# Reading a nanobody interface on a Flavobacterium recombinase

The starting design is a nanobody that rests its CDR2 and CDR3 loops against a resolvase/invertase-type recombinase catalytic domain-containing protein from an unclassified Flavobacterium. All structures and outcomes described here are model predictions, and none comes from an experiment.

Target sequence: MTAVYTIEQNISTQENIVDGAKVYIDNVRGSVKFSDRTEGKKLMLEIENGNVKELHVHSIDRLGKNTIDILSTINLITSYGCNVIADKEGLQMLIDGKENPIAKMMIGILSTLSDKTLNEWKDY

Starting nanobody: QVQLVESGGGLVQPGGSLRLSCVDSRSFFGEGISNWYRQAPGKERELVAALYRNDNADYADSVKGRFTISRDNAKNTVYLQMRDLKPEDTAVYYCNLKDGLFSSNSPWGQGTQVTVSS

Modelled complex:
Amino acid sequence: MTAVYTIEQNISTQENIVDGAKVYIDNVRGSVKFSDRTEGKKLMLEIENGNVKELHVHSIDRLGKNTIDILSTINLITSYGCNVIADKEGLQMLIDGKENPIAKMMIGILSTLSDKTLNEWKDY
Amino acid sequence: QVQLVESGGGLVQPGGSLRLSCVDSRSFFGEGISNWYRQAPGKERELVAALYRNDNADYADSVKGRFTISRDNAKNTVYLQMRDLKPEDTAVYYCNLKDGLFSSNSPWGQGTQVTVSS
């Protein structure tokens, strides 16, 4: 099954999505952690159960409140074998079932440039 | 330090079967992706099978229908059941752990040699 996740009532962007996709729409501020979002939690349950093979989002920034949350969310989704496709970035995590080297490099760069070290330091 | 130990390889005739094992008492294989890779001489290491957190599995096209990945979390063991073995399956086989698809692989072990010869 293909899923679409979006924030707010930005329904016009759905016109570019494959027919038969299940749509999850959260009405939350961007400061809300992905795991705390009502529809995000429902989506993750379906991913955990193996019911979702592809997840489409407009941008990866829909998948978390900050870079660390986004990266953690992508890592968790892909740990269940679910692909993530981000239209704005022109990015998909898997190509033909294999790791996209461009996505791997992008995620590596974002991990290095993020506030990940500062956030980990604050947690101490 | 994570230390994975592969075993169960050997010399087998075409059409034969082997079951590979991968053990690490320090790991909980259910918390990430468990993988089997193989590397033939002069070739790049290639993914053979992946077992995801929900126990769904993916396989390389060359082994679909012949190989089965599974795990026993109580024993911290991941298996690769290989059936209908072919000479092109000859390689050193490695198991590996990842937290997610783009996470770093765990350190590589020594691997276990599988040789399929007529």
């Amino acid at each position: 099954m293909t899923a679409v996740y979006t924030i707010e009532q930005n329904i016009s962007t759905q016109e570019n999505i494959v027919d038969g996709a299940k749509v999850y729409i959260d009405n939350v501020r961007g400061s809300v952690k992905f795991s705390d979002r009502t529809e995000g939690k429902k989506l993750m349950l379906e991913i955990e159960n193996g019911n979702v093979k592809e997840l489409h989002v407009h941008s990866i920034d829909r998948l978390g409140k900050n870079t660390i949350d986004i990266l953690s969310t992508i890592n968790l989704i892909t740990s269940y074998g679910c692909n993530v496709i981000a239209d704005k970035e022109g990015l998909q995590m898997l190509i033909d079932g294999k790791e996209n080297p461009i996505a791997k490099m992008m995620i590596g760069i974002l991990s290095t440039l993020s506030d990940k070290t500062l956030n980990e330091w604050k947690d101490y | 330090q994570v230390q994975l130990v592969e075993s169960g390889g050997g010399l087998v005739q075409p059409g034969g079967s082997l079951r590979l094992s991968c053990v690490d008492s320090r790991s909980f294989f259910g918390e990430g992706i468990s993988n089997w890779y193989r590397q033939a001489p002069g070739k790049e290491r290639e993914l053979v099978a992946a077992l995801y957190r929900n126990d769904n599995a993916d396989y390389a096209d060359s082994v679909k229908g012949r190989f089965t990945i599974s795990r026993d979390n109580a024993k911290n063991t991941v298996y690769l059941q290989m059936r209908d073995l072919k000479p092109e399956d000859t390689a050193v086989y490695y198991c590996n752990l990842k937290d997610g698809l783009f996470s770093s692989n765990s350190p590589w072990g020594q691997g276990t040699q599988v040789t399929v010869s007529s």

Residues are numbered sequentially along each chain, not by an antibody scheme. The binder's Ile33 in CDR1 and Tyr52, Arg53 and Asn54 in CDR2 gather around the target's helical Ser79 and Tyr80. In CDR3, Lys98 forms a salt bridge with target Glu99, Leu101 and Phe102 lie against a partly nonpolar surface, and Ser103 hydrogen-bonds to target Asn75. This design is the first running best.

## 1. Leu101 to Ile

Q: Binder Leu101 in CDR3 packs against target Thr78, Leu94 and Glu99, and its backbone hydrogen-bonds to Thr78. What does isoleucine do here?

A: Predicted binding is stronger, and the mutation is carried forward. Ile101 keeps the same contacts, while binder Asn54 gains a hydrogen bond to the target's Ile47 backbone. Branching nearer the backbone may steady the loop, though the contacts say little about why.

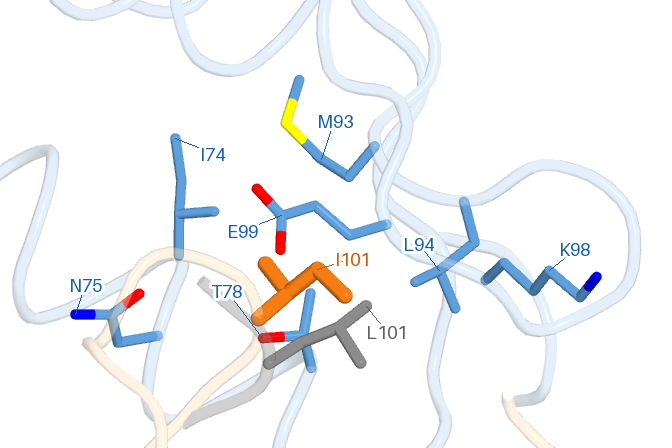
Leu101 to Ile near target Thr78, Leu94 and Glu99, with the old side chain gray, the new one orange and target residues blue. These views use one predicted model apiece and draw its polar contacts as dashes; the text follows the consensus of the predictions, so the two can differ.

## 2. Gly100 to Ser, Ile101 to Val

Q: Binder Gly100 grazes target Asn75, Thr78 and Ser79, next to Ile101 on Thr78. What if they become serine and valine?

A: The variant is predicted to bind far worse than the running best. Ser100 packs against target Asn75, and Val101 keeps its packing partners but loses the backbone bond to Thr78. Either mutation could have displaced the loop.

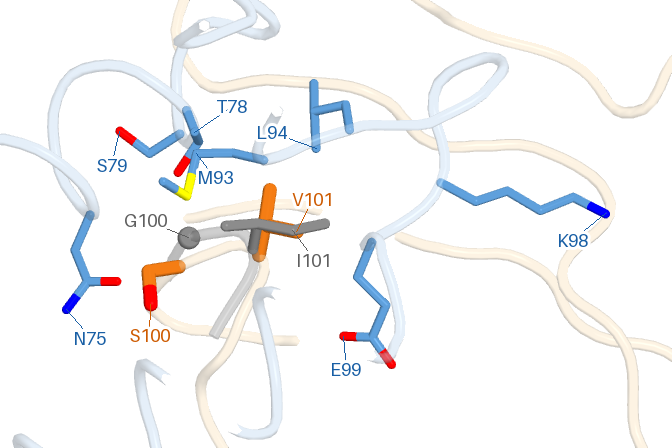
Gly100 to Ser and Ile101 to Val, with target Asn75, Thr78 and Leu94.

## 3. Arg53 to Leu, Phe102 to Met

Q: Binder Arg53 lies against target Ser79 and Tyr80, bonding backbone to backbone with Ser79. Binder Phe102 touches target Met93, Ala103, Lys104 and Ile107. How do leucine at 53 and methionine at 102 fare?

A: The calculation strongly disfavors the pair. No reliable pose emerges, so there are no contacts to explain the result.

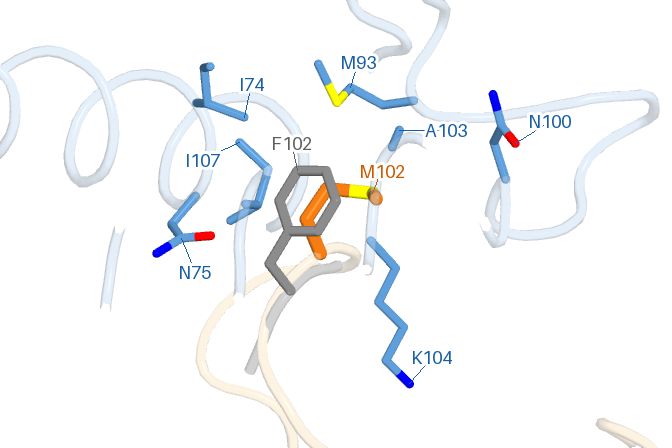
Phe102 to Met, with target Met93, Ala103, Lys104 and Ile107.

## 4. Arg53 to Leu, Ile101 to Phe

Q: What if binder Arg53, on target Ser79 and Tyr80, becomes leucine while Ile101, on target Thr78, Leu94 and Glu99, becomes phenylalanine?

A: Predicted binding is weaker. Leu53 preserves the arginine's contacts. Phe101 leaves target Leu94 for Met93 and Lys104, and its backbone bond moves to Asn75. Binder Phe102 loses target Met93 and Ala103, and binder Lys98 nears the like-charged target Lys104. The ring may be too bulky, although its effect is not isolated.

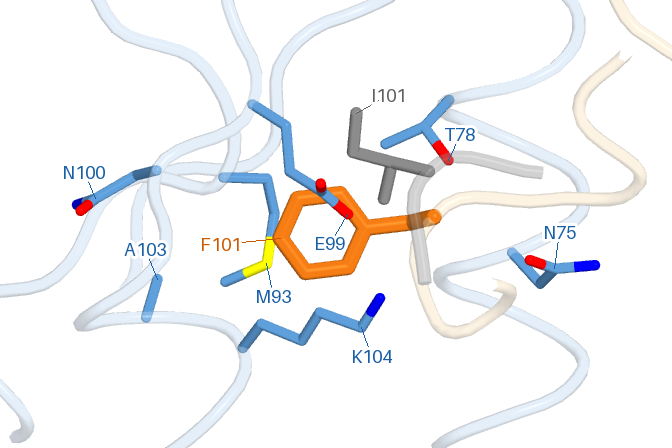
Ile101 to Phe, with target Asn75, Thr78, Met93 and Lys104.

## 5. Asn54 to Met, Ile101 to Asn

Q: Binder Asn54 hydrogen-bonds to the backbones of target Ile47 and Tyr80, while Ile101 packs against target Thr78 and Leu94. What follows from methionine at 54 and asparagine at 101?

A: The modelled interface deteriorates sharply, leaving no trustworthy pose. Methionine cannot replace the amide's hydrogen bonds, and asparagine is polar for a spot beside leucine, so either could be responsible.

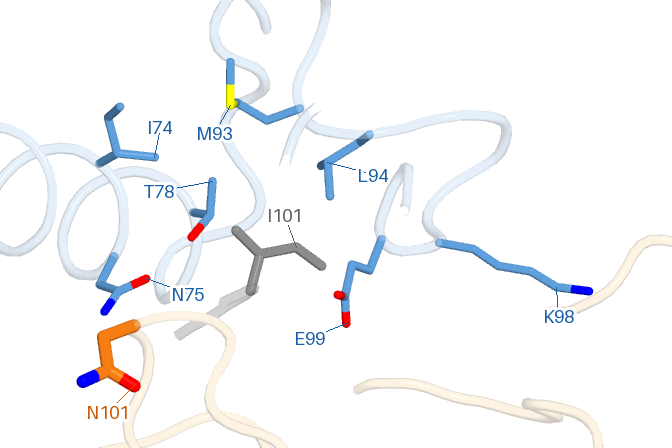
Ile101 to Asn, laid onto the earlier pose, with target Thr78, Met93 and Leu94.

## 6. Asp99 to Glu, Phe102 to Asn

Q: In CDR3, Asp99 only brushes target Asn75 and Ser79, while Phe102 covers target Met93, Ala103, Lys104 and Ile107. What do glutamate at 99 and asparagine at 102 bring?

A: The calculation favors this variant, which becomes the running best. The binder's longer Glu99 packs against target Asn75. Asn102 still touches target Met93 and Ile107 and adds a hydrogen bond to the Met93 backbone, which phenylalanine's ring cannot make. Binder Asn54 trades its backbone partners for target Glu48. Extra reach and the new bond may both help.

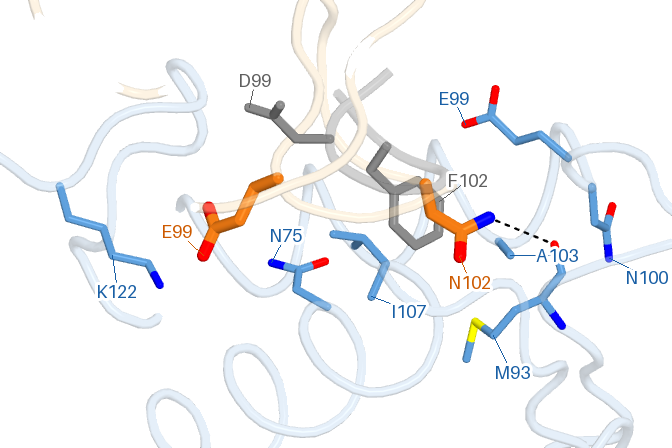
Asp99 to Glu and Phe102 to Asn, with target Asn75, Met93 and Ile107.

## 7. Pro107 to Leu

Q: Binder Pro107, late in CDR3, has no consistent target contact. What happens with leucine?

A: Predicted binding is much weaker. Leu107 makes no lasting contact either, but the pose shifts, and binder Ile101 moves from target Thr78 and Leu94 to Met93, Lys104 and Ile107. Proline restricts the backbone and probably holds CDR3 in shape.

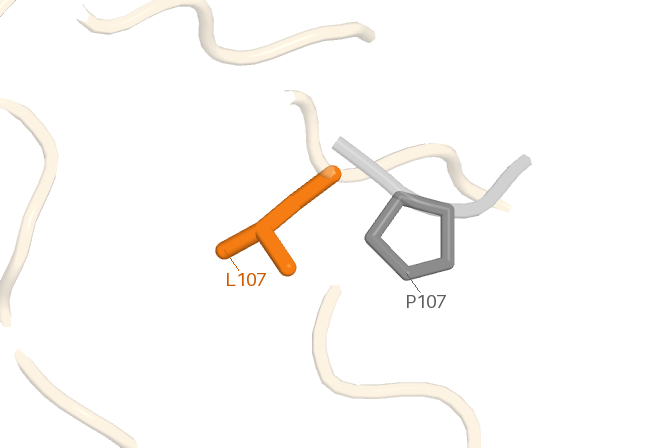
Pro107 to Leu, with the old binder laid onto the new pose and no target residue near enough to draw.

## 8. Phe28 to Val, Asn105 to Asp

Q: Phe28 in CDR1 rests on target Trp121, and Asn105 in CDR3 skims target Lys104. How does the binder fare with valine at 28 and aspartate at 105?

A: It is predicted to bind far worse. Neither new residue holds a contact, so no salt bridge forms with target Lys104. The pose shifts, and binder Ile101 leaves target Leu94. Lost packing on Trp121 may contribute, as may the added charge.

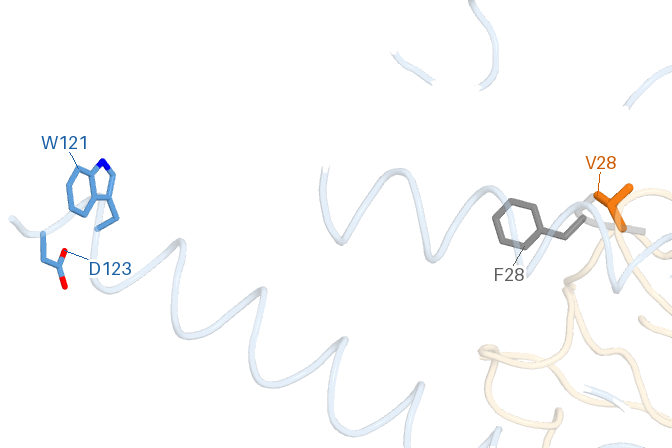
Phe28 to Val, with target Trp121 and Asp123.

## 9. Ser103 to Phe

Q: Binder Ser103 hydrogen-bonds to target Asn75. What is the effect of phenylalanine there?

A: The modelled interface deteriorates badly. Phe103 packs against Asn75, but the hydrogen bond is gone. The target's amide seems to suit a small polar partner better than a large ring.

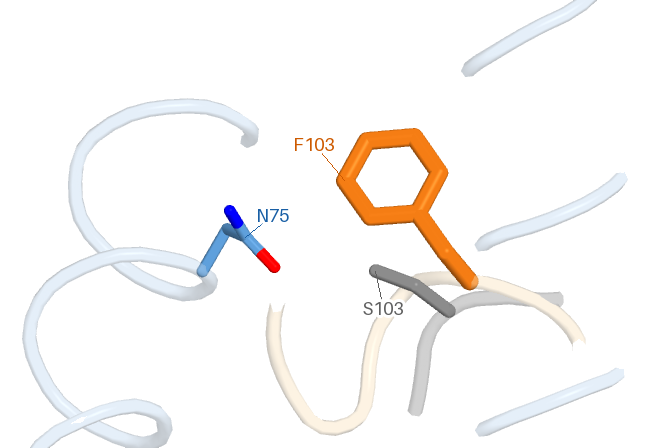
Ser103 to Phe, with target Asn75.

## 10. Arg26 to Ser, Ser106 to Asn

Q: Arg26 in CDR1 lightly touches target Asp123, and Ser106 in CDR3 sits against target Trp121. What if they become serine and asparagine, respectively?

A: This pair is heavily disfavored by the calculation. Both positions lose touch with the target and the pose moves, parting binder Tyr52 from target Ser79 and binder Ile101 from target Leu94. These peripheral contacts may help orient the nanobody.

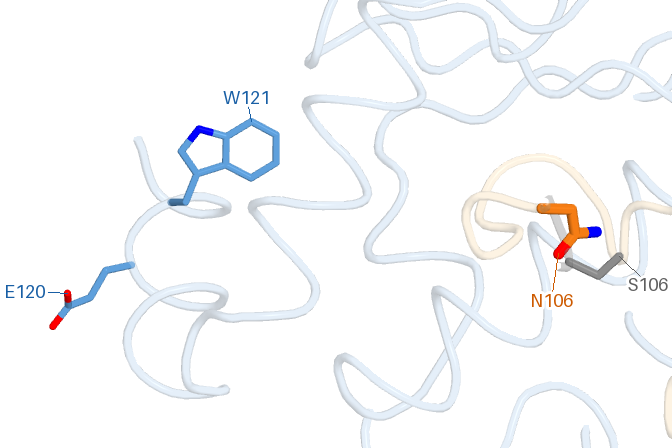
Ser106 to Asn, with target Glu120 and Trp121.

## 11. Ile101 to Lys

Q: Binder Ile101 packs against target Thr78, Leu94 and Glu99. What does lysine do in its place?

A: Predicted binding becomes far weaker, with no dependable pose. Despite the acidic target Glu99 nearby, this site probably prefers compact nonpolar packing to a long, charged side chain.

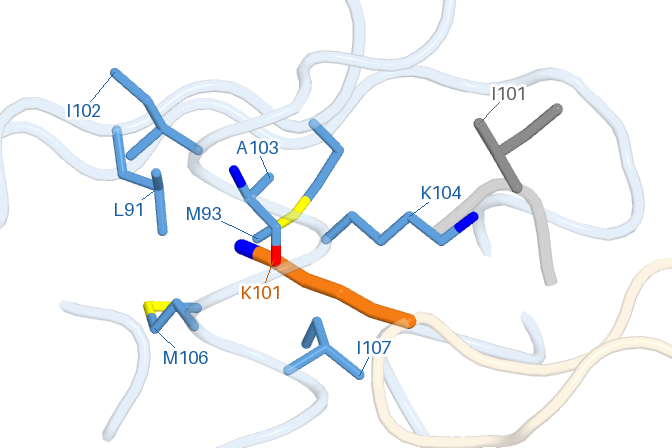
Ile101 to Lys, laid onto the earlier pose, with target Met93, Ala103, Lys104 and Ile107.

## 12. Leu97 to Ile

Q: Leu97 in CDR3 leans on target Trp121. How does its isomer, isoleucine, compare?

A: The variant is predicted to bind much worse. Ile97 has no stable target contact, perhaps because its earlier branch point puts its bulk away from the tryptophan. The swap favored at binder position 101 does not transfer here.

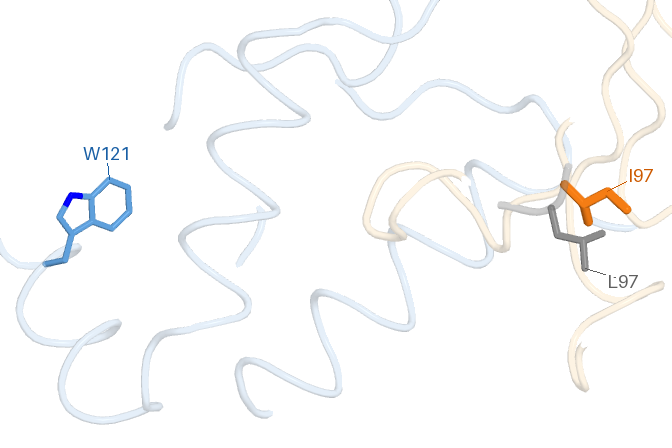
Leu97 to Ile, with target Trp121.

## 13. Tyr52 to Thr, Gly100 to Ser

Q: Tyr52 in CDR2 spans target Ser79, Tyr80 and Gly81, and binder Gly100 grazes target Asn75, Thr78 and Ser79. What comes of threonine at 52 and serine at 100?

A: The calculation disfavors them by a wide margin and settles on no clear pose. Threonine probably covers less surface than the ring, and serine may crowd the helix, but their effects cannot be separated.

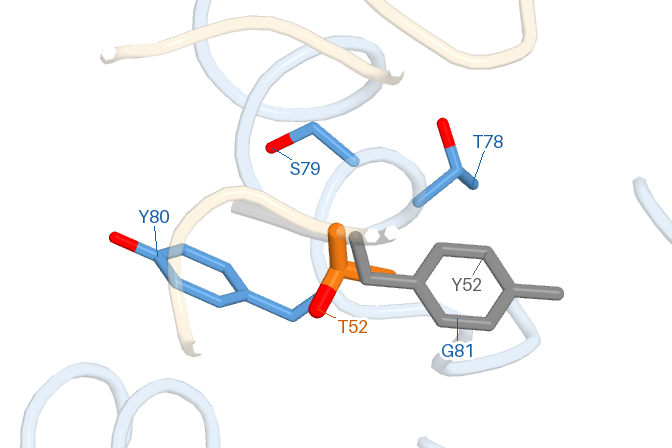
Tyr52 to Thr, laid onto the earlier pose, with target Ser79, Tyr80 and Gly81.

## 14. Tyr52 to Leu, Ser106 to Ile

Q: What if binder Tyr52, across target Ser79 to Gly81, becomes leucine and binder Ser106, against target Trp121, becomes isoleucine?

A: The modelled interface deteriorates severely, and the placement is uncertain. Both new residues are nonpolar, but leucine lacks a flat face and isoleucine is bulkier than serine. Either could spoil the fit.

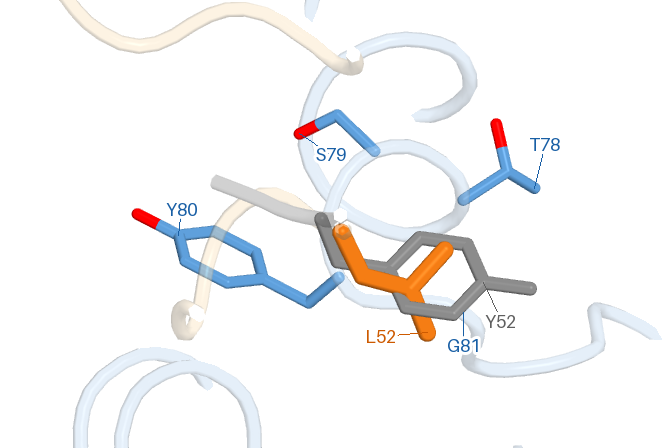
Tyr52 to Leu, laid onto the earlier pose, with target Ser79, Tyr80 and Gly81.

## 15. Phe28 to Ile, Gly100 to Asp

Q: Binder Phe28 contacts target Trp121, and binder Gly100 just reaches target Asn75, Thr78 and Ser79. How do isoleucine at 28 and aspartate at 100 perform?

A: Predicted binding is far weaker, without a credible pose. Position 100 may need glycine's small size or backbone freedom, though every replacement so far has come with a second mutation.

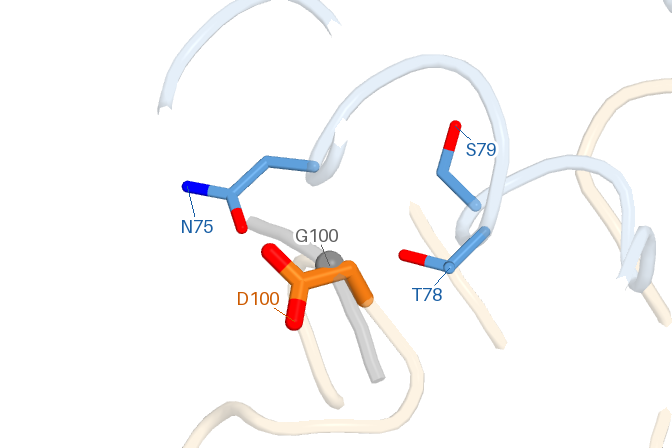
Gly100 to Asp, with target Asn75, Thr78 and Ser79.

## 16. Arg53 to Asn, Ile101 to Pro

Q: Binder Arg53 touches target Leu76, Ser79 and Tyr80, and Ile101 bonds through its backbone to target Thr78. What happens with asparagine at 53 and proline at 101?

A: The design is predicted to bind far worse. Asn53 adds a hydrogen bond to target Ser79 but loses Leu76. Pro101 loses the Thr78 bond and the packing on target Glu99, and binder Asn54 releases target Glu48. Proline has no backbone NH to donate, making it a plausible cause.

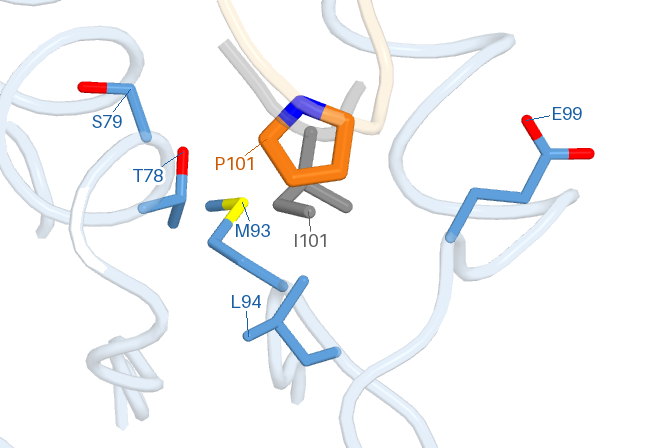
Ile101 to Pro, with target Thr78, Leu94 and Glu99.

## 17. Phe28 to Ile, Gly32 to Phe

Q: In CDR1, Phe28 rests on target Trp121, while Gly32 hardly reaches target Ser79. What results from isoleucine at 28 and phenylalanine at 32?

A: The modelled interface improves, and both mutations are kept. Ile28 only grazes target Tyr124, but Phe32 packs against both Trp121 and Tyr124. Binder Val2 also reaches Tyr124, and binder Ser104 and Asn105 form backbone hydrogen bonds to Trp121. The relocated ring probably suits this aromatic patch, although it is never tested alone.

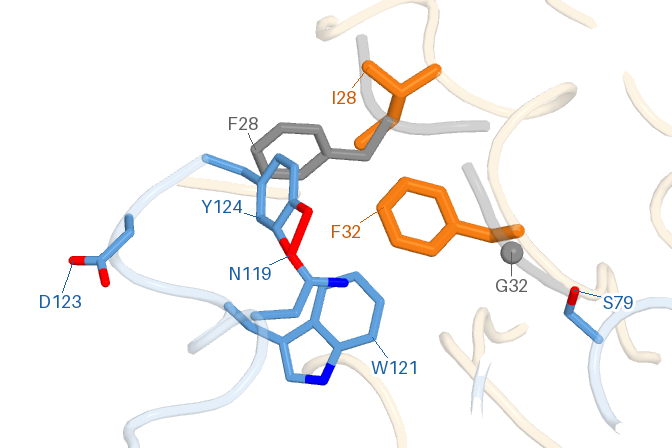
Phe28 to Ile and Gly32 to Phe, with target Trp121 and Tyr124.

## The overall best design

Variant 17 is the overall best, carrying Phe28 to Ile, Gly32 to Phe, Asp99 to Glu, Leu101 to Ile and Phe102 to Asn. It is predicted to bind far better than the start, and its interface is modelled with confidence.

Final nanobody: QVQLVESGGGLVQPGGSLRLSCVDSRSIFGEFISNWYRQAPGKERELVAALYRNDNADYADSVKGRFTISRDNAKNTVYLQMRDLKPEDTAVYYCNLKEGINSSNSPWGQGTQVTVSS

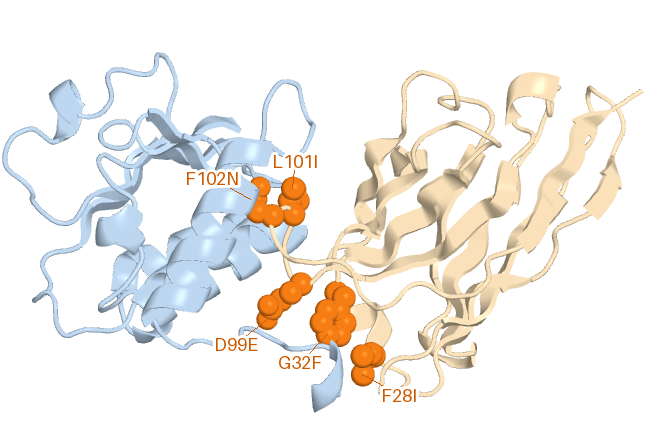
The whole final complex, with the target pale blue, the binder pale orange and side chains that differ from the start as orange spheres.

## What this target wants from a binder

Around target Ser79 and Tyr80, the predictions favor a broad ring at binder position 52, a backbone bond from 53 and a hydrogen-bonding amide at 54.

At target Thr78 and Leu94, they favor isoleucine at binder position 101, with its backbone bond intact and glycine before it. Polar CDR3 residues surround this contact: Lys98 pairs with target Glu99, Asn102 bonds to the target's Met93 backbone, and the binder's Glu99 and Ser103 bond to target Asn75.

At target Trp121 and Tyr124, the favored design offers an aromatic ring at binder position 32, supported by Val2, Arg26, Leu97, Ser106 and Pro107.

The single mutations argue against lysine at binder position 101, a bulky ring at 103, isoleucine at 97 and leucine in place of Pro107. Variants that replace the binder's Tyr52, Gly100 or Ser106, or put valine, phenylalanine, asparagine or proline at 101, are also disfavored, but those warnings are less certain because they rest on paired mutations.